# Side-chain replacements in a nanobody against an FCB group N-acetyltransferase

Target, an N-acetyltransferase from the FCB group (possibly one domain of it): MVNHDIKLSEQDHKGRAYLEIDGQTRAEMTYSLAGSKLLIIDHTEVDESLQGQGVGRKLLDKVIELVRERKLKVLPLCPYAKAQFEKDENIQDVLRGK

Starting nanobody, numbered sequentially along its chain: QVQLVESGGGLVQAGGSLRLSCAASGFTSDDLRIWWYRQAPGKEREWVAAIHTAIDETWYADSVKGRFTISRDNAKNTVYLQMNSLKPEDTAVYYCNVDAPERTGRYDSYWGQGTQVTVSA

The two are predicted to dock like this:
Amino acid sequence: MVNHDIKLSEQDHKGRAYLEIDGQTRAEMTYSLAGSKLLIIDHTEVDESLQGQGVGRKLLDKVIELVRERKLKVLPLCPYAKAQFEKDENIQDVLRGK
Amino acid sequence: QVQLVESGGGLVQAGGSLRLSCAASGFTSDDLRIWWYRQAPGKEREWVAAIHTAIDETWYADSVKGRFTISRDNAKNTVYLQMNSLKPEDTAVYYCNVDAPERTGRYDSYWGQGTQVTVSA
């Protein structure tokens, strides 16, 4: 697997972390900004050809980087993201009040 | 086939109320993310309120908290924005935006045509 950078794009209240190969989005995690301090992780999708390579977690790590930089809290509605937060206490500090 | 129809806009005096509707048809999923936006003349479109229909959670912009309430009816694909204590600064075209899952698992975004709300002093 060629190592690719995770990119961010954002318009209006919506954004995404994504992996692009040859101009094609091959994986993405979408998020929404709700209010002044909340980021909601809405959806995660990884192309079948990229599954099993840790791409979903790379997407999540990029979103968490943004969350910490902007001092936001996270509501992980996406099942993949929710499961990652549940099993990794090192990222639970950014969760919206338990 | 997918259609979004906003309604309920009009002219109202400051302090009054209006209830906007967003009727969504043609969607095959009941897992919809529904947003209200507004755009005043000469300004950029801004987010107002949102609801995630699968978990029944709602969110509001700071400028409307306590005055606006988003809800859905028993039909599941119709969403309302109850706007109380309206101010002239709430004057705008209000848009419904829906994010819905597509067959490939990605979410597509759909916009209505908007409904005008005018609040007179």
């Amino acid at each position: 697997m060629v190592n690719h950078d995770i990119k961010l794009s954002e318009q209006d209240h919506k954004g995404r972390a994504y992996l692009e190969i040859d101009g094609q989005t091959r994986a993405e995690m979408t998020y929404s900004l709700a209010g002044s301090k909340l980021l909601i992780i809405d959806h995660t999708e990884v192309d079948e050809s990229l599954q099993g390579q840790g791409v979903g977690r790379k997407l999540l790590d990029k979103v968490i980087e943004l969350v910490r930089e902007r001092k936001l809290k996270v509501l992980p509605l996406c099942p993949y993201a929710k499961a990652q937060f549940e099993k990794d206490e090192n990222i639970q500090d950014v969760l919206r009040g338990k | 086939q997918v259609q979004l129809v906003e309604s309920g806009g009009g002219l109202v005096q400051a302090g009054g109320s209006l209830r906007l509707s967003c009727a969504a048809s043609g969607f095959t999923s009941d897992d919809l993310r529904i947003w209200w936006y507004r755009q005043a003349p000469g300004k950029e479109r801004e987010w107002v309120a949102a609801i995630h229909t699968a978990i029944d959670e709602t969110w509001y912009a700071d400028s409307v908290k306590g005055r606006f309430t988003i809800s859905r009816d028993n039909a599941k694909n119709t969403v309302y924005l109850q706007m109380n204590s309206l101010k002239p600064e709430d004057t705008a075209v209000y848009y419904c935006n829906v994010d819905a899952p597509e067959r490939t698992g990605r979410y597509d975004s759909y916009w209505g045509q908007g409904t005008q709300v005018t609040v007179s002093a």

All structures and outcomes here were computed, and none was measured in an assay.

## Step 1: H52F+R106Y

Binder H52, in CDR2, had no steady target contact, while R106, in CDR3, formed salt bridges with target E28 and E45. Replacing both was predicted to be advantageous, and the variant became the baseline.

F52 packed against target I40. Y106 hydrogen-bonded to both glutamates and lay against target E28 and H43, while binder R103 gained a salt bridge to E45. The rings probably added close packing without abandoning the acids, though neither replacement was tried alone.

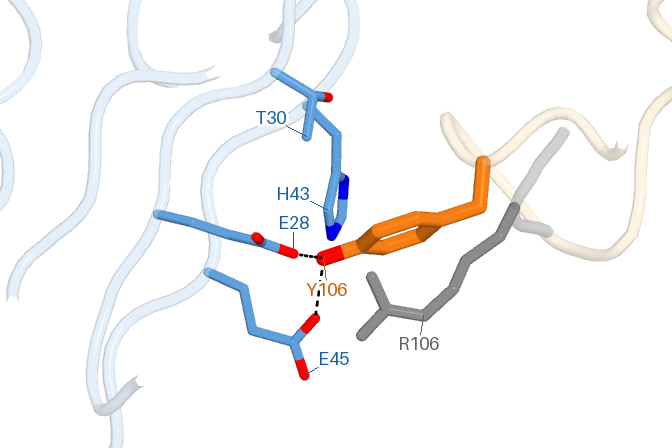
R106Y beside target E28, T30, H43 and E45, with the old side chain gray, the new one orange and target residues blue. Each close-up shows one of several predicted models, with close polar atoms joined by dashes; only those that persist from model to model count as bonds in the text.

## Step 2: I55F

In CDR2, I55 only grazed target L75. With phenylalanine there, the modelled interaction got stronger, and the replacement was carried forward.

F55 contacted target I40, L75 and L77, and binder F52 now also met target A34. The larger ring apparently reached a hydrophobic patch that isoleucine had left mostly uncovered.

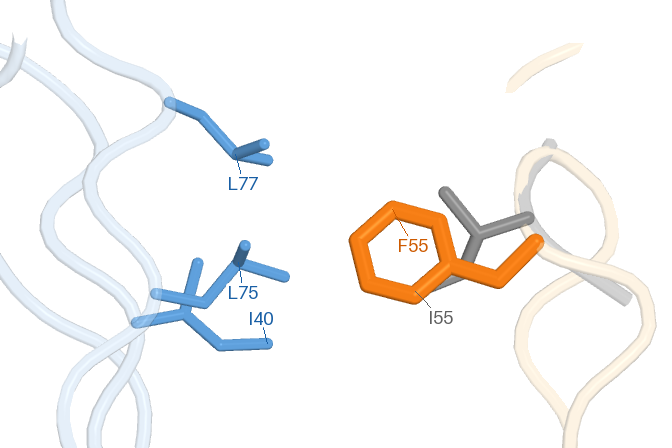
I55F with target I40, L75 and L77.

## Step 3: R33Y+D108R

CDR1 residue R33 hydrogen-bonded to target S32 and formed a salt bridge with D42; D108, in CDR3, brushed target K14. The pair was predicted to be highly damaging and was dropped.

No reliable binding arrangement emerged. Losing the salt bridge or putting a positive charge near K14 could each have contributed.

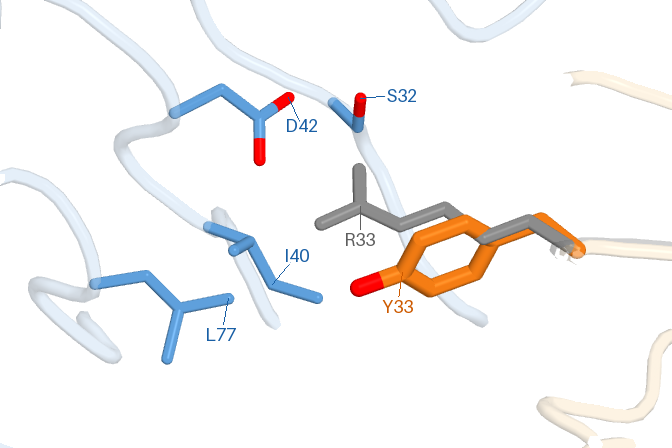
R33Y with target S32, I40, D42 and L77.

## Step 4: Y107L+D108V

Y107, in CDR3, rested on target D42 and hydrogen-bonded through its backbone to K14, which binder D108 scarcely contacted. These replacements were predicted to stabilize the complex and entered the baseline.

L107 kept both interactions, and V108 remained marginal. Binder Y106 gained packing on target T30, while D99 lost packing on target H13. The loop may have settled differently, but the contacts did not clearly explain the gain.

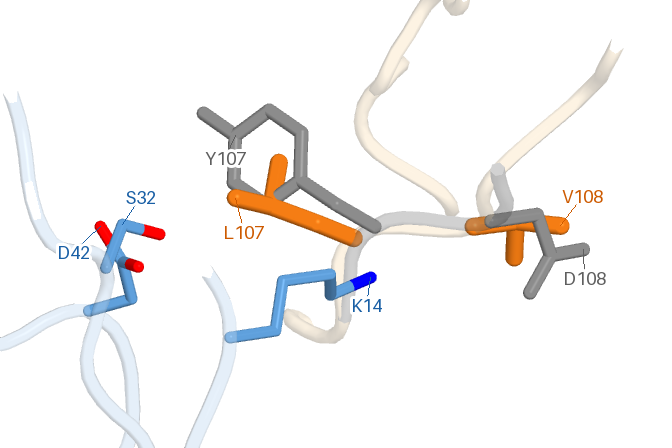
Y107L+D108V with target K14, S32 and D42.

## Step 5: D99E

CDR3 residue D99 hydrogen-bonded to target H13 and met K14 through both packing and a salt bridge. The glutamate variant was expected to be a much weaker binder, so aspartate stayed.

Of those contacts, E99 kept only the salt bridge. Binder W35 also stopped packing on H13, meeting target S32, A34 and I40 instead. One extra methylene probably disturbed a closely fitted network.

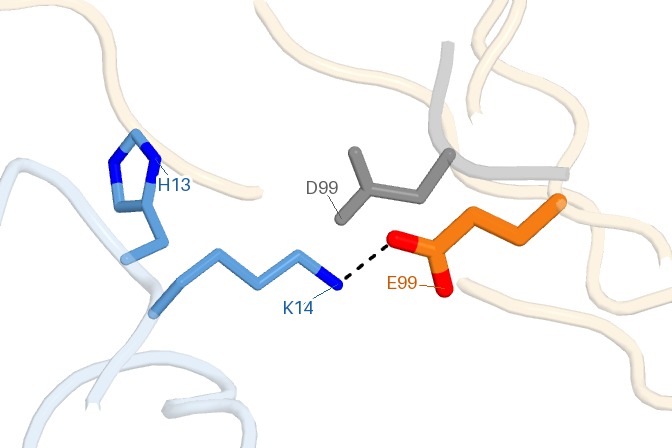
D99E with target H13 and K14.

## Step 6: F55Y+E57Y

In CDR2, F55 lay against target L75 and L77, and E57 formed a salt bridge with target R96. The modelled interaction got far weaker with the two tyrosines, and the baseline stood.

The nanobody adopted another pose, in which neither tyrosine held a steady contact. Both the hydrophobic fit and the charge pair had gone, so either might have been responsible.

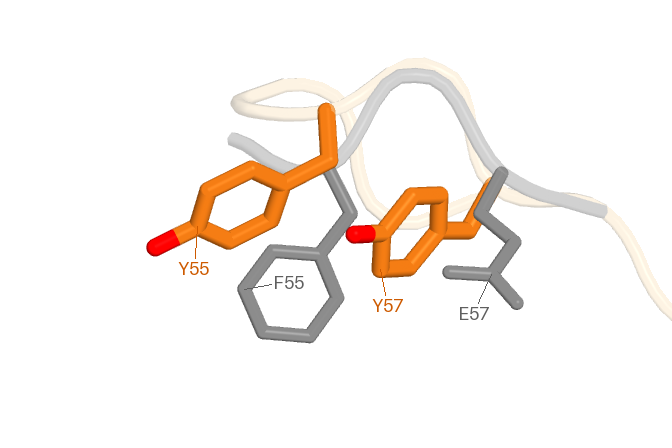
Close-up of F55Y+E57Y.

## Step 7: F55G+D99H

Binder F55 covered target L75 and L77, while D99 engaged target H13 and K14. This combination was predicted to be strongly deleterious and was not kept.

The complex could not be modelled with confidence. Glycine offered the leucines no side chain, and histidine lacked the negative charge that suited K14, giving two plausible causes.

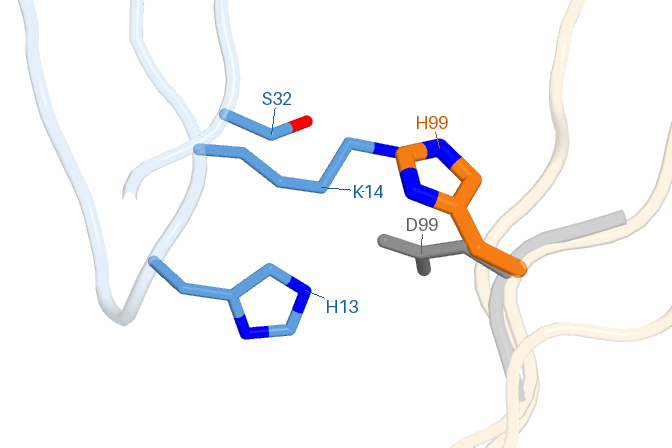
D99H with target H13, K14 and S32.

## Step 8: R33Q+E57I

Binder R33 and E57 formed salt bridges with target D42 and R96, respectively. Replacing them was predicted to destabilize the complex greatly, and both were retained.

Q33 hydrogen-bonded to D42, and I57 packed on target L77. However, the pose shifted, and binder W35 and Y37 lost contacts with target H13. The neutral contacts seemingly could not hold the nanobody as the charge pairs had.

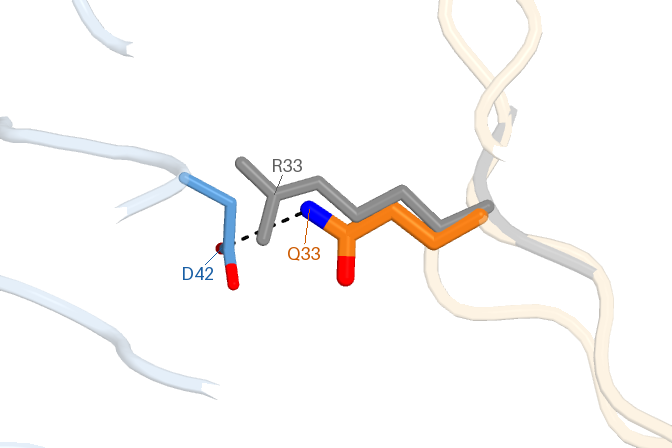
R33Q with target D42.

## Step 9: W35H+L107E

W35, in CDR1, packed on and hydrogen-bonded to target H13. Binder L107 contacted target D42 and, through its backbone, K14. A far weaker binder was predicted, leaving the baseline unchanged.

In a different pose, H35 hydrogen-bonded to D42, while E107 lay on target T30, close to E28. The smaller ring and repulsion between acids were both possible causes.

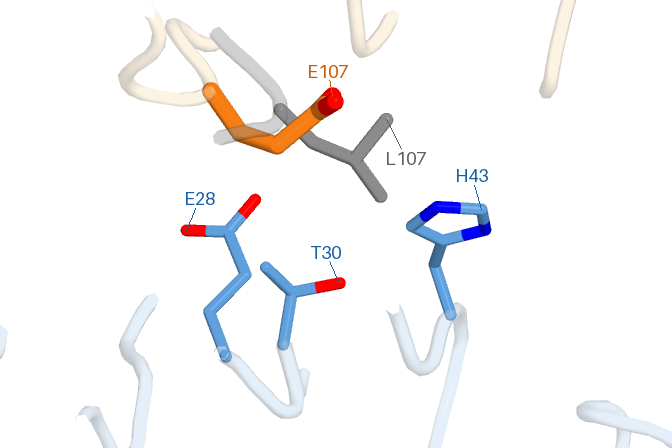
L107E with target E28, T30 and H43.

## Step 10: Y106R+S109E

Binder Y106 hydrogen-bonded to target E28 and packed against E28, T30 and H43; S109, also in CDR3, hydrogen-bonded to target K14. The modelled interaction weakened sharply, and the variant was set aside.

R106 regained its salt bridges with target E28 and E45, and E109 formed one with K14. Yet the tyrosine's packing disappeared, as did binder R33's hydrogen bond to target S32. Exposed charge pairs may have been poor compensation for a close fit.

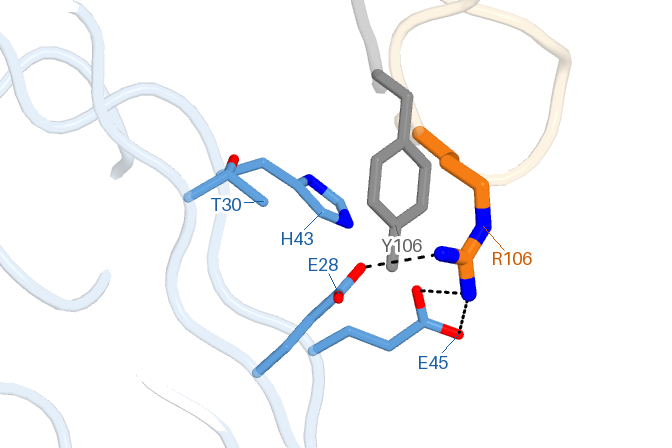
Y106R with target E28, T30, H43 and E45.

## Step 11: N97Y+S109D

In CDR3, N97 made only glancing contact with target H13, and S109 hydrogen-bonded to K14. The two replacements were predicted to be very damaging and were discarded.

Y97 merely grazed K14, and D109 found no steady partner. Binder R33 came near the like-charged K14, and framework Y37 lost contacts with target D12 and H13. The bulky ring may have crowded this region, although it was not tried alone.

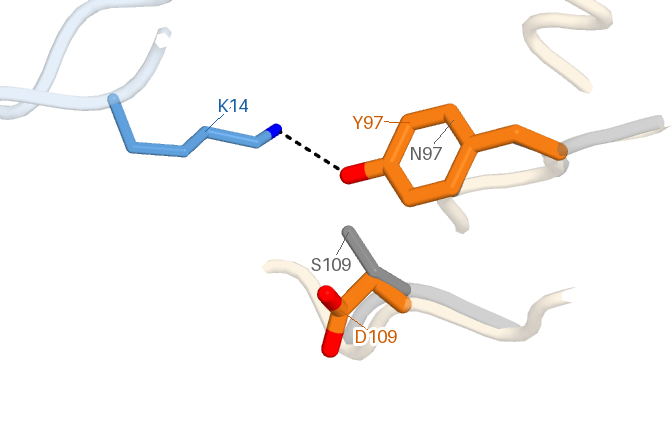
N97Y+S109D with target K14.

## Step 12: S109G

This step removed the side chain of binder S109, which hydrogen-bonded to target K14. The replacement was predicted to be neutral, and the baseline kept serine.

G109 hardly touched K14, and binder L107 also lost its backbone hydrogen bond to that lysine. Both bonds therefore seemed dispensable here.

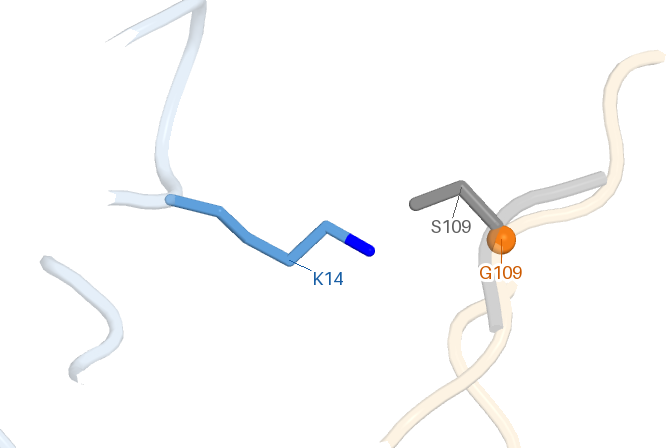
S109G with target K14.

## Step 13: F52M+V108D

Binder F52 packed against target A34 and I40, while V108 skimmed K14. Together, the replacements were predicted to destabilize the complex severely and went no further.

M52 retained only I40, and D108 stayed peripheral. In CDR3, Y106, L107 and S109 lost contacts with target T30, D42 and K14, respectively. Reduced hydrophobic coverage, a disturbed loop, or both could have been the cause.

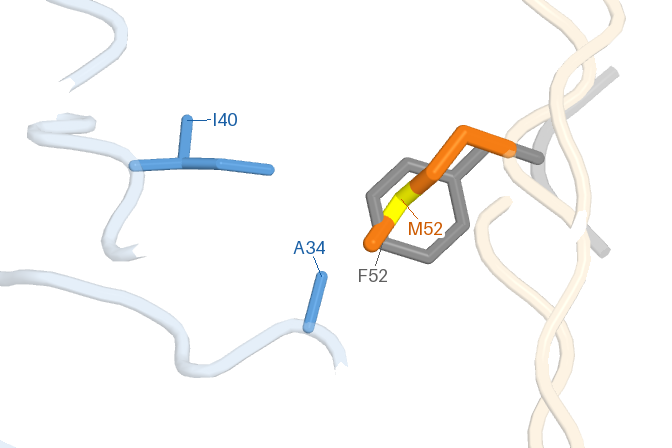
F52M with target A34 and I40.

## Step 14: D99L+Y106I

Within CDR3, D99 held target H13 and K14, and Y106 engaged target E28, T30 and H43. The prediction for this pair was strongly deleterious, so the baseline remained.

No dependable pose was found. Neither aliphatic side chain could hydrogen-bond, which probably mattered on such a polar surface.

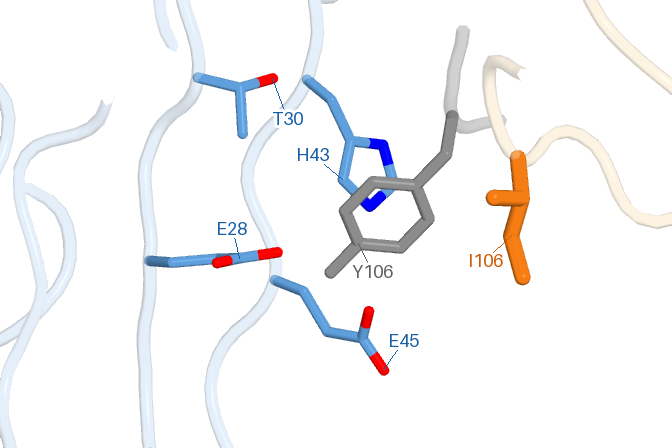
Y106I with target E28, T30, H43 and E45.

## Step 15: R33F+Y106W

Binder R33 bonded to target S32 and D42, while Y106 spanned target E28, T30 and H43. The variant was expected to bind far more weakly and was not adopted.

Its placement on the target was uncertain. Phenylalanine could not pair with D42, and tryptophan was bulkier than tyrosine and lacked its hydroxyl, but their effects could not be separated.

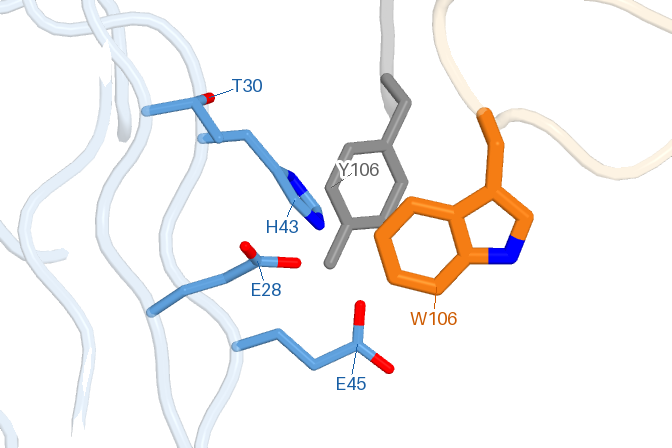
Y106W with target E28, T30, H43 and E45.

## Step 16: F55Y

Here the binder ring contacting target L75 and L77 gained a hydroxyl, with no accompanying replacement. This was predicted to be highly damaging, and phenylalanine stayed.

The pose changed, leaving Y55 against target P79. The leucine patch probably had no room or polar partner for the hydroxyl, which may also help explain step 6.

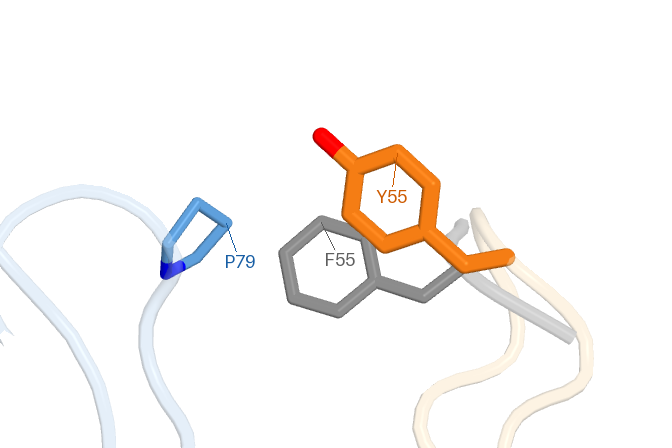
F55Y with target P79.

## Step 17: W35L+E57D

Binder W35 packed against and hydrogen-bonded to target H13, and E57 paired with target R96. A large destabilization was predicted, and neither replacement was kept.

The nanobody could not be placed reliably. Leucine lacked the indole's broad face and hydrogen-bond donor, while aspartate shortened the acid's reach; either could have mattered.

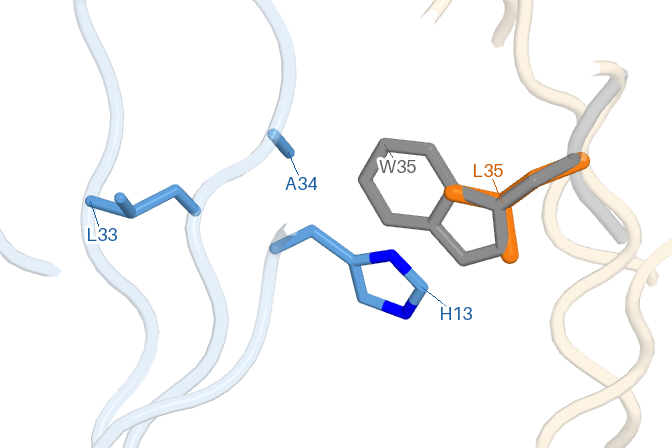
W35L with target H13, L33 and A34.

## Step 18: E57D

Binder E57, the salt-bridge partner of target R96, was now shortened on its own. The modelled interaction became much weaker, so the baseline retained glutamate.

D57 still reached R96, but binder D99 lost its packing on target K14, and S109 its hydrogen bond. Maintaining the bridge with a shorter side chain may have strained the fit elsewhere.

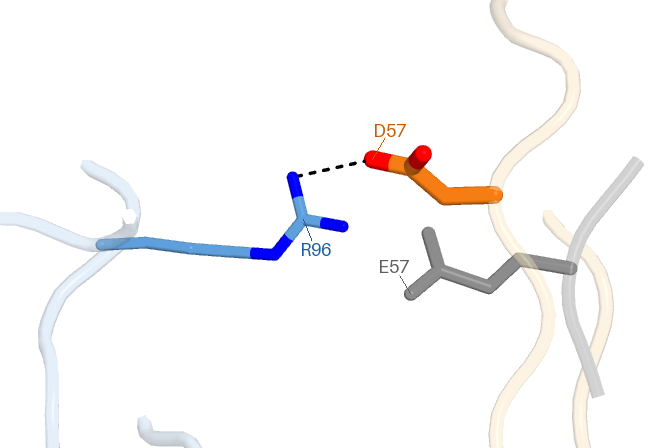
E57D with target R96.

## Step 19: Y106G

This replacement removed the binder side chain that contacted target E28, T30 and H43. It was predicted to be severely deleterious and was not carried forward.

In an altered pose, G106 only brushed E28 and H43. The tyrosine probably anchored CDR3, though glycine's flexibility may also have contributed.

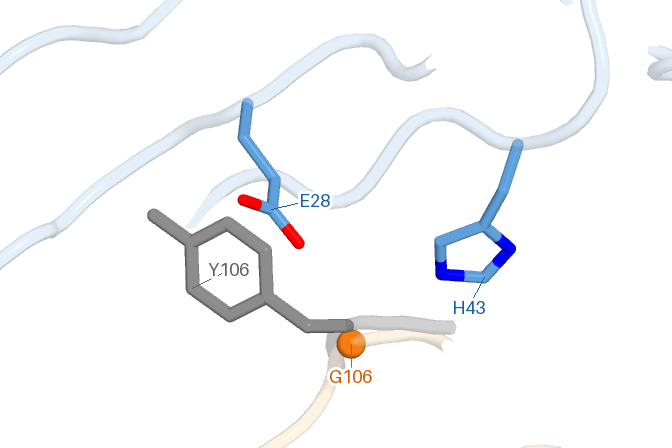
Y106G with target E28 and H43.

## The resulting design

The best design was the baseline from step 4, carrying H52F+I55F+R106Y+Y107L+D108V. It had a confidently modelled interface and was expected to be a far stronger binder than the starting nanobody.

Final sequence: QVQLVESGGGLVQAGGSLRLSCAASGFTSDDLRIWWYRQAPGKEREWVAAIFTAFDETWYADSVKGRFTISRDNAKNTVYLQMNSLKPEDTAVYYCNVDAPERTGYLVSYWGQGTQVTVSA

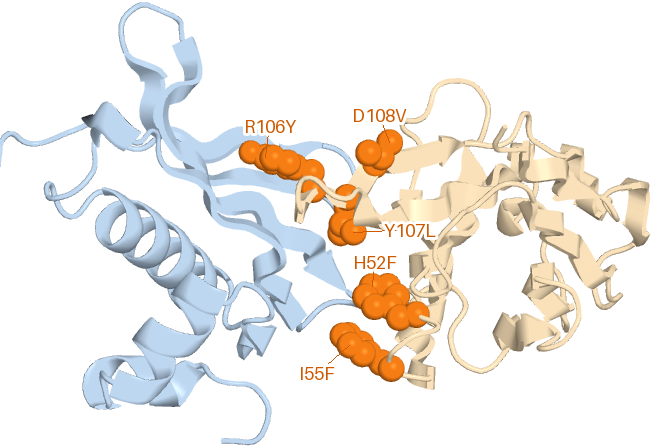
The whole final complex, with the target pale blue, the binder pale orange and side chains differing from the start as orange spheres.

## What this target wants from a binder

The predictions favored hydrophobic rings in CDR2: F52 on target A34 and I40, and F55 on target L75 and L77. On the more polar surface of target E28, T30 and H43, they favored binder Y106, which combined packing with a hydrogen bond. Binder L107 and V108 were beneficial as a pair, while the S109 side chain appeared optional.

They also favored keeping binder R33, E57 and D99 opposite target D42, R96 and K14, respectively, and W35 against target H13, although R33 and W35 were only ever replaced alongside other residues. The framework contributed too, with Y37, R45 and W111 around target D12 and H13, and W47 joining CDR2's W59 at target G35; these positions were never varied.

The clearest things to avoid, according to the predictions, were a hydroxyl on the binder's ring at 55, loss of the side chain at 106, and a change of acid length at 57 or 99. Matching a target charge was not enough without a side chain that also fitted.